Engineer: The target is an SCP2 domain-containing protein from Neobacillus massiliamazoniensis.

Target sequence: MDEAVQTFINELKGREDLLQLVTNTEFQLSFFCGNQIFRMAFQNGDVFLLYEEDELLMNNKISGKQKELEELLEGKETLRSLMRKKQLMVSAPFRTILLLESIFYLTKASGSLREII

Starting minibinder: SLMGAAIANPALLLRVVDKMNERGFTSMEKQSKAVDAIMKKFRELVKQLDPDIVQRGIEELANNEEILDKFVSKIVNPEGPVEFFEKFVRQFQ

This is the structural model for those sequences.
């Protein structure tokens, strides 16, 4: 999990086209994987690790087993597909779910968002 | 994959949800159904038309507030948004 989270963050930081989607949003996301919690913040068109919960940011939560969370972070499965299969549990507004789904799925994709269509 | 193509314009889908929230359609179930219907229509049109024409239609819809408002206003009818988008995209042929 630690490696998958760090790899995702490092790759997303290089995706200026995707970071534009979070320019006007500020929230945190907590992954619950067994007894481990991994947190990241989306602020001011940037993404970074949090070591503690940020009381000023809206907290969104994704819970699941390591394998399914890694599949999400690696862009191998979409967030809503994993939710429908009940392999992940998500606590977030629907808009945030759509945003996260796009970011997780497209971070590993090459080229611009337009080229993926 | 078809799922990847369906996610490819998150800006439009996010704006649709924003417009639904502004109009008081805040149910996650209704928003999810609207997004799924829109994505299904995008996939259908890409099979029938030049993908570049469909992509242009999506970008024009995402970038034009008046057209987007008209599109979202049709969501109150089950078939309205789907028919509106199809006619909109076909004008670029």

All structures and outcomes here are computed predictions, not measurements.

What happens with S1A, L14A and M39I in the binder?

Analyst: This design is predicted to bind more weakly, so the start remains the baseline. On helix 1, binder Leu14 rests against target Arg95, Leu98 and Leu99, and alanine no longer reaches Leu98. Ala1 loses serine's hydrogen bond to target Tyr105, while position 39 only grazes target Arg80 either way. Either loss could contribute.

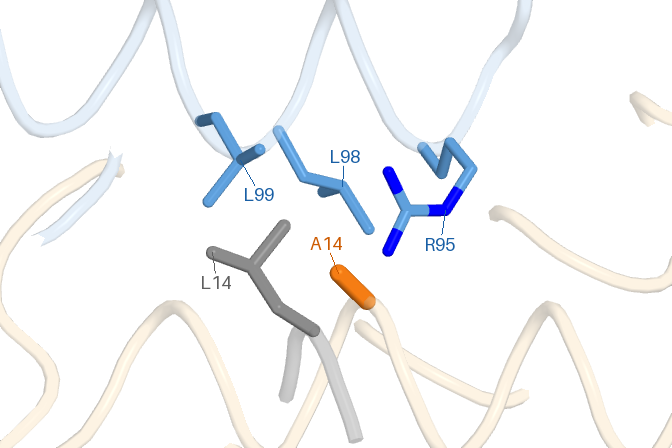
L14A is shown with the old side chain gray, the new one orange, and target Arg95, Leu98 and Leu99 blue. Each close-up shows one of several predicted models, with close polar atoms joined by dashes; the text counts only contacts that most of the models share.

Engineer: What about A11K on helix 1?

Analyst: Predicted binding is essentially unchanged, and the baseline stays. Neither alanine nor lysine makes a lasting target contact in this pose.

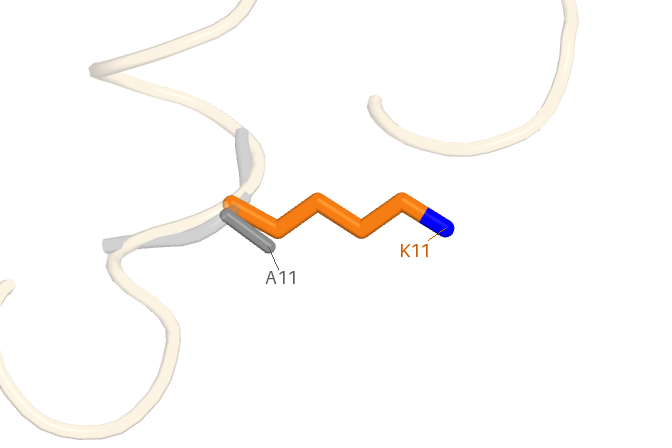
A11K is shown with no target residue close enough to draw.

Engineer: And I7M, D18E and Q31K together?

Analyst: The modelled interaction gets weaker, so none is kept. Binder Met7 retains isoleucine's contacts with target Glu101, Ser102, Tyr105 and Leu106 but loses Thr78. Glu18 preserves the salt bridge to target Arg95, Lys31 still meets target Phe94, and binder Ser32 gains hydrogen bonds to target Arg80. These contacts don't clearly explain the decline.

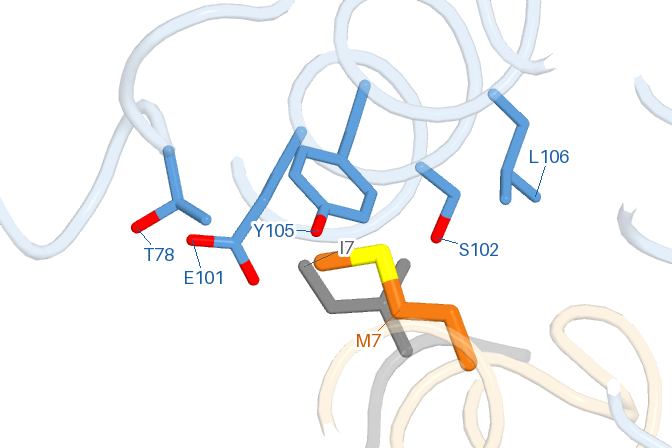
I7M is shown with target Thr78, Glu101, Ser102, Tyr105 and Leu106.

Engineer: How do A6P and P10A fare on helix 1?

Analyst: Predicted binding is improved, and both enter the baseline. Binder Pro6 meets target Leu106 and Ile116, where alanine had no stable contact, while Ala10 only brushes target Leu21 and Ser102, which proline sat against. The pose shifts, moving binder Ile7 from target Ser102, Tyr105 and Leu106 to Asp17 and Leu18. Proline usually fits better near a helix's start, so moving it may help the helix settle, though neither change is isolated.

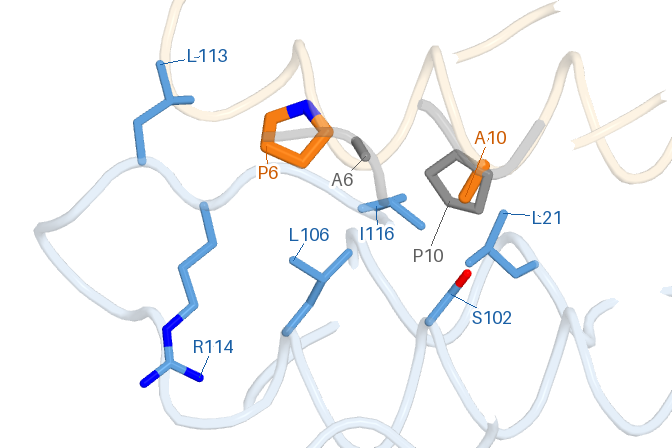
P10A and A6P are shown with target Leu21, Ser102, Leu106, Leu113, Arg114 and Ile116.

Engineer: What do A5R and L13K do on that helix?

Analyst: They leave predicted binding about the same and are dropped. Position 5 stays clear of the target. Lys13 trades leucine's faint contact with target Leu98 for a hydrogen bond to the backbone of target Ile117, while binder Pro6 loses target Ile116.

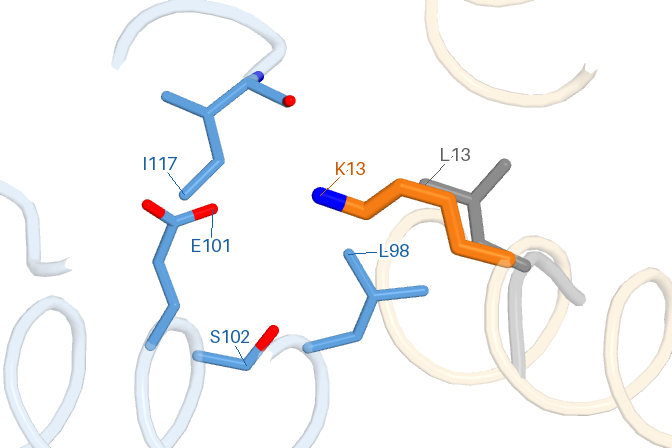
L13K is shown with target Leu98, Glu101, Ser102 and Ile117.

Engineer: How about N9L, A11K and S32D?

Analyst: This design is predicted to bind more tightly and becomes the baseline. On helix 2, Asp32 keeps serine's contact with target Phe94 and adds salt bridges to target Arg80 and Arg84. The pose shifts again, with binder Lys11 hydrogen-bonding to target Gln20 and lying against Leu21, and binder Met3 gaining target Leu106, Ala109 and Ile116. Binder positions 6 and 9 lose touch with Ile116. Pairing an acid with the arginines plausibly helps, but the credit belongs to the set.

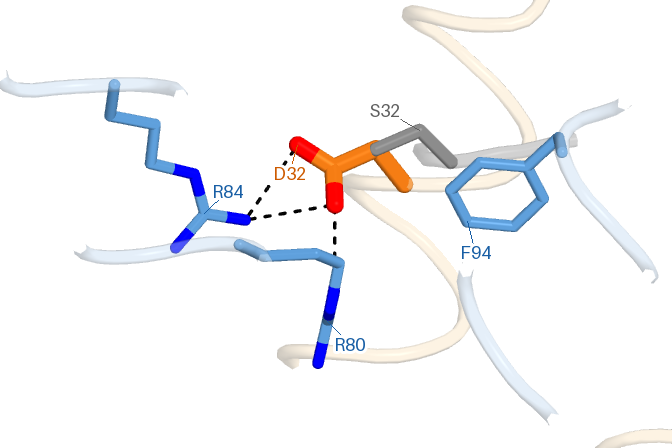
S32D is shown with target Arg80, Arg84 and Phe94.

Engineer: What about Q31F on helix 2?

Analyst: It is expected to enhance affinity and joins the baseline. The reason is unclear, since glutamine rested on target Phe94 and the new ring only skims Phe94 and Leu98. The effect may be indirect: binder Asp32 gains a backbone hydrogen bond with target Arg80, and binder Val35 moves from target Phe94 and Leu98 onto Arg80.

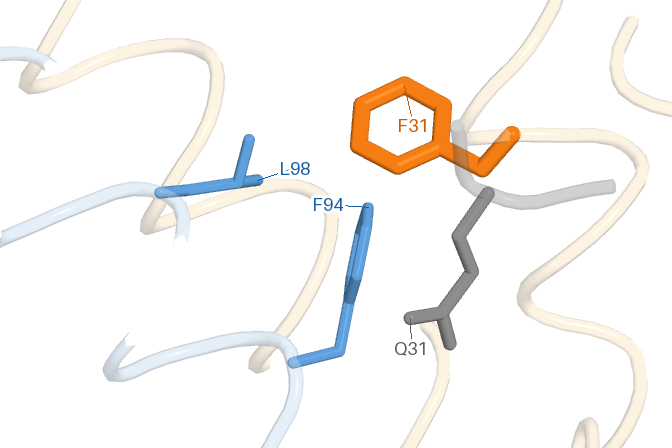
Q31F is shown with target Phe94 and Leu98.

Engineer: And L2A with K11R?

Analyst: Predicted binding hardly moves, so neither is kept. In the binder's opening loop, Ala2 loosens leucine's contacts with target Gly111 and Leu113, and neighboring Met3 loses target Ile116. Arg11 keeps target Leu21 but gives up the hydrogen bond to Gln20, suggesting that bond is dispensable.

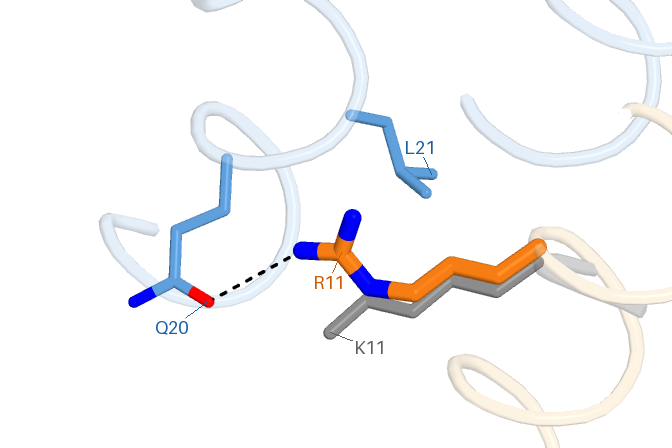
K11R is shown with target Gln20 and Leu21.

Engineer: What comes of V17W and D32N?

Analyst: The pair is disfavored by the calculation and set aside. On helix 1, Trp17 adds target Leu98 to valine's contacts with Phe94 and Arg95. Neutral Asn32 hydrogen-bonds to target Arg80 but loses the salt bridges to Arg80 and Arg84 and the contact with Phe94. The missing charge is a likely cause, though tryptophan's bulk could also matter.

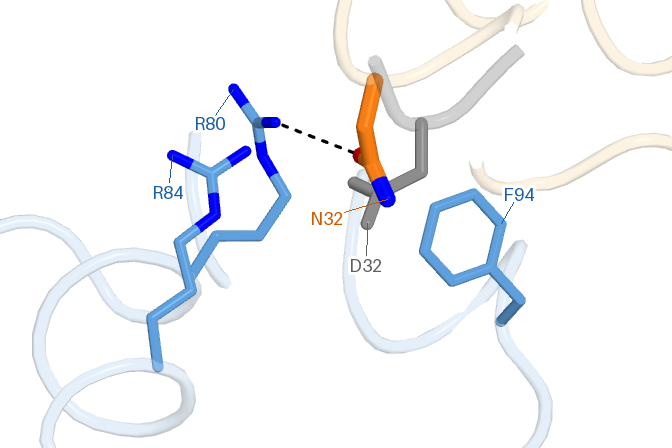
D32N is shown with target Arg80, Arg84 and Phe94.

Engineer: What does V17E do alone?

Analyst: Predicted binding is reduced, so Val17 stays. Glutamate still meets target Phe94 and Arg95 and adds a hydrogen bond to the Arg95 backbone. Target Leu98 loses binder Leu14 and gains binder Phe31. Placing a charge against this largely nonpolar patch may cost more than the new bond returns.

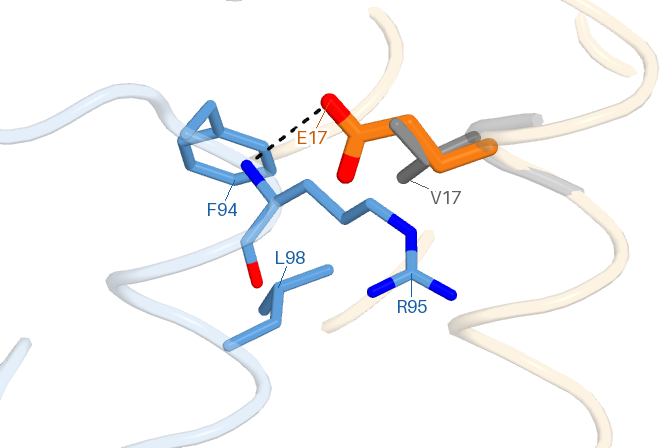
V17E is shown with target Phe94, Arg95 and Leu98.

Engineer: And L2M in the opening loop?

Analyst: The modelled interaction is about as strong as before, and Leu2 remains. Methionine keeps target Leu113 and loses Gly111, apparently at little cost.

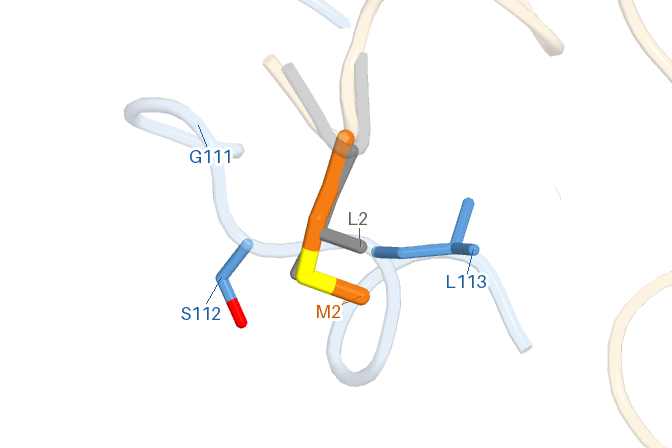
L2M is shown with target Gly111, Ser112 and Leu113.

Engineer: How does M3W fare at the start of helix 1?

Analyst: The calculation has no clear preference, so Met3 stays. Tryptophan keeps target Leu106 and Ile116 and exchanges Ala109 and Gly111 for Arg15 and Leu113. Meanwhile, binder Pro6 and Pro51 lose target Leu113, and binder Arg43 loses target Ile117. The larger ring seems mostly to redistribute the packing.

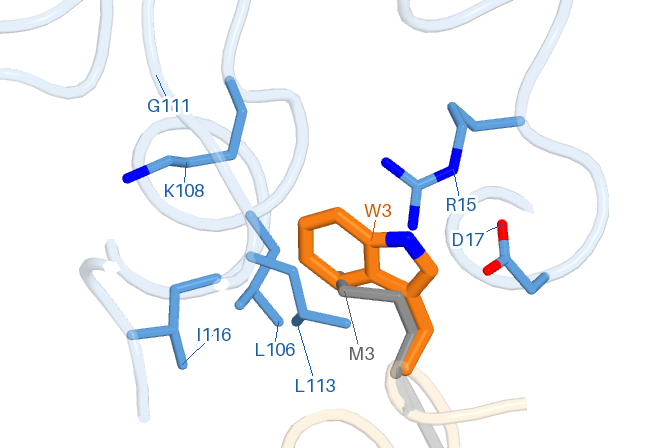
M3W is shown with target residues including Arg15, Leu106, Gly111, Leu113 and Ile116.

Engineer: What about L2F, I7M and D18E?

Analyst: This design is predicted to bind far more weakly and is discarded. Phe2 loses target Leu113, Met7 adds target Leu21, and Glu18 keeps the salt bridge to target Arg95. Elsewhere, binder Pro6 loses target Leu106, and binder Val46 and Lys47 lose target Ile117. Looser packing around the target's tail may contribute. I7M and D18E also appeared together in an earlier disfavored design, but their effects can't be separated.

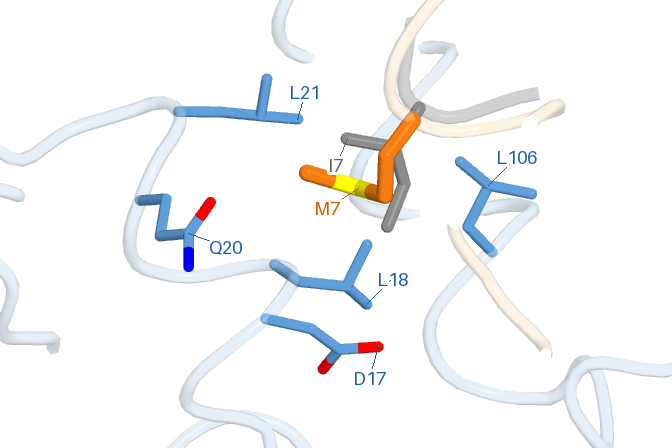
I7M is shown with target Asp17, Leu18, Gln20, Leu21 and Leu106.

Engineer: And L2Y, D18V and D32M?

Analyst: Predicted binding is sharply reduced, and the baseline holds. No reliable pose emerges, so the new contacts are unknown. The changes replace binder Leu2 beside target Gly111 and Leu113 and remove the acids that paired with target Arg95, Arg80 and Arg84. Valine and methionine cannot form those salt bridges, which plausibly explains much of the drop.

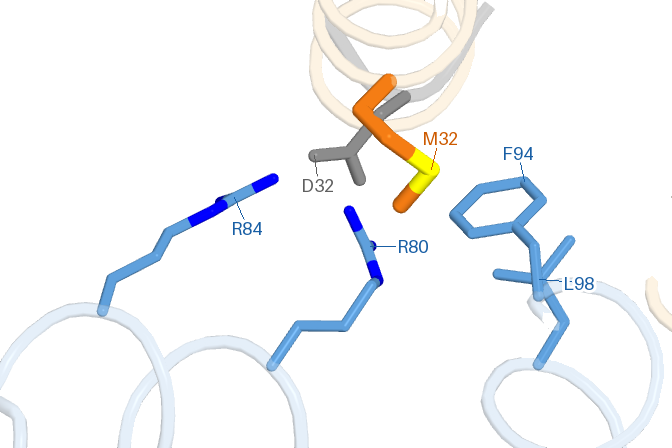
D32M is laid onto the baseline's pose, with target Arg80, Arg84, Phe94 and Leu98.

Engineer: What happens with L2V and R43K?

Analyst: Expected affinity is much the same, and neither is carried forward. Val2 keeps target Leu113 without Gly111. On helix 2, Lys43 lies against target Ile117 as arginine did, perhaps because both offer a long aliphatic stem.

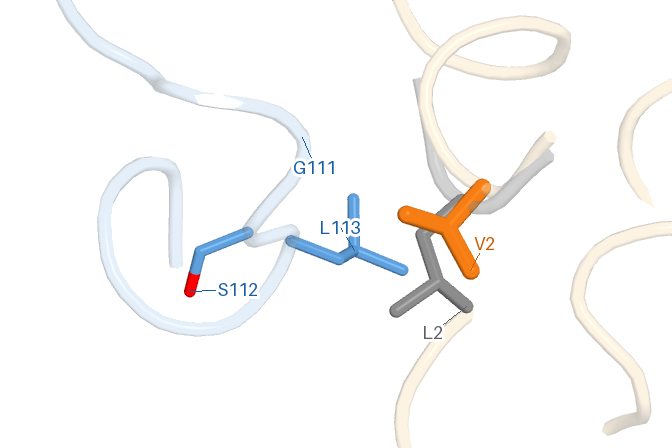
L2V is shown with target Gly111, Ser112 and Leu113.

Engineer: How about P6K, K11I and M39E?

Analyst: Together they leave predicted binding roughly unchanged, so the baseline stands. Lys6 keeps target Leu106 but loses Leu113 and Ile116, and Ile11 keeps target Leu21 without the bond to Gln20. On helix 2, Glu39 forms a salt bridge with target Arg80, which methionine only grazed, but sits near the like charge of target Glu101. Gains and losses may cancel.

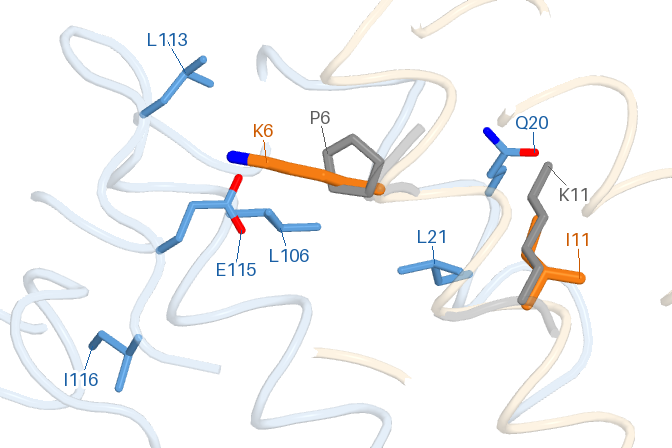
P6K and K11I are shown with target Gln20, Leu21, Leu106, Leu113, Glu115 and Ile116.

Engineer: What do P6W and L14E do?

Analyst: They are expected to reduce affinity and are not kept. Trp6 trades target Leu113 for Tyr105. Glu14 only brushes target Leu21, Arg95 and Leu99, where leucine nestled against Arg95, Leu98 and Leu99. Binder Met3 and Val17 also lose some packing. A charge among the target's leucines probably fits poorly, although Trp6 may share the blame.

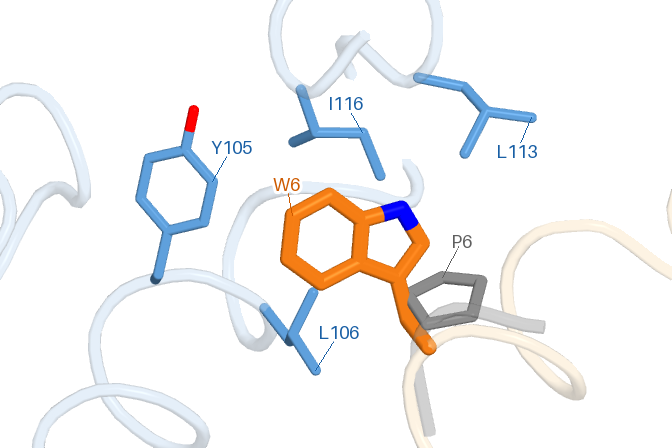
P6W is shown with target Tyr105, Leu106, Leu113 and Ile116.

Engineer: And L14Y by itself?

Analyst: The modelled interaction gets weaker, so Leu14 stays. Tyrosine keeps target Arg95, Leu98 and Leu99 and adds a hydrogen bond to Ser102. However, binder Pro6 and Pro51 lose target Leu113, and binder Ala10 loses target Leu21. Making room for the ring may disturb the fit elsewhere.

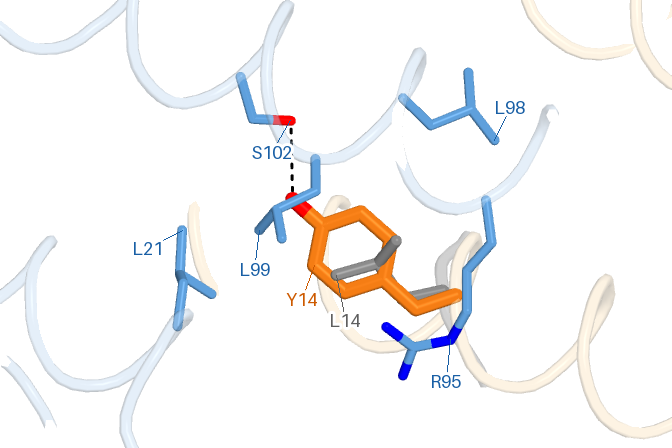
L14Y is shown with target Leu21, Arg95, Leu98, Leu99 and Ser102.

Engineer: What about D18A, M28Q and R43K?

Analyst: The calculation disfavors this design, and the baseline remains. Ala18 loses both the salt bridge and the packing with target Arg95. On helix 2, Gln28 and Lys43 retain target Phe94 and Ile117 respectively, while on helix 1 Met3 loses target Ala109 and Gly111. Since R43K was tolerated alongside L2V, the missing acid is the leading suspect, though M28Q could contribute.

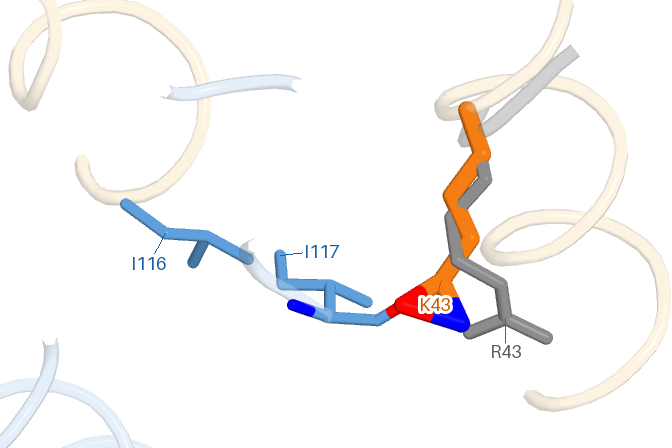
R43K is shown with target Ile116 and Ile117.

Engineer: Which design is best overall?

Analyst: The one carrying A6P, N9L, P10A, A11K, Q31F and S32D. It is predicted to bind far more tightly than the start, with a confidently modelled interface.

Final sequence: SLMGAPIALAKLLLRVVDKMNERGFTSMEKFDKAVDAIMKKFRELVKQLDPDIVQRGIEELANNEEILDKFVSKIVNPEGPVEFFEKFVRQFQ

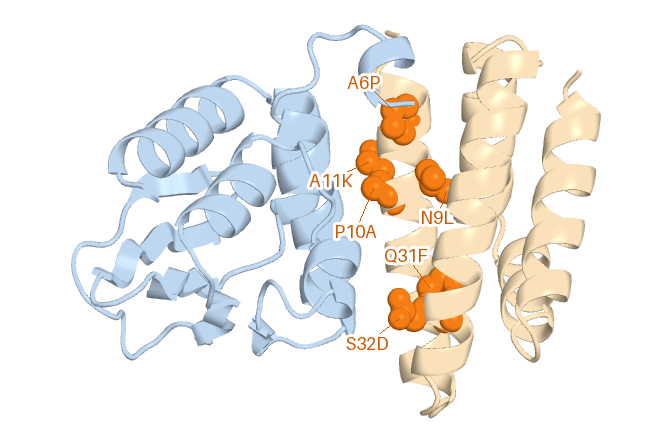
The final complex is shown with the target pale blue, the binder pale orange, and side chains that differ from the start as orange spheres.

Engineer: What does this target want from a binder?

Analyst: The predictions favor acids facing the target's arginines: binder Asp18 against Arg95, and binder Asp32 and Asp36 against Arg80 and Arg84. Beside these, they favor moderately sized nonpolar side chains, with binder Leu14, Val17 and Met28 covering the patch of target Phe94, Arg95, Leu98 and Leu99. Phenylalanine is preferred to glutamine at binder position 31, despite its light contact.

They also favor proline at binder position 6 with alanine at 10. In the final pose, binder Met3 and Pro6 cover target Leu106 and Ile116, binder Ile7, Ala10 and Lys11 line the target helix from Asp17 to Leu21, and binder Arg43, Val46, Lys47 and Pro51 meet the target's tail. Binder positions 2, 3, 11 and 43 tolerate some variation.

The predictions argue against tyrosine at 14 and glutamate at 17. Less certainly, because the changes came in groups, they discourage shrinking or charging Leu14, removing the acids at 18 or 32, and combining I7M with D18E. An added hydrogen bond alone is no assurance of tighter predicted binding when the surrounding packing suffers.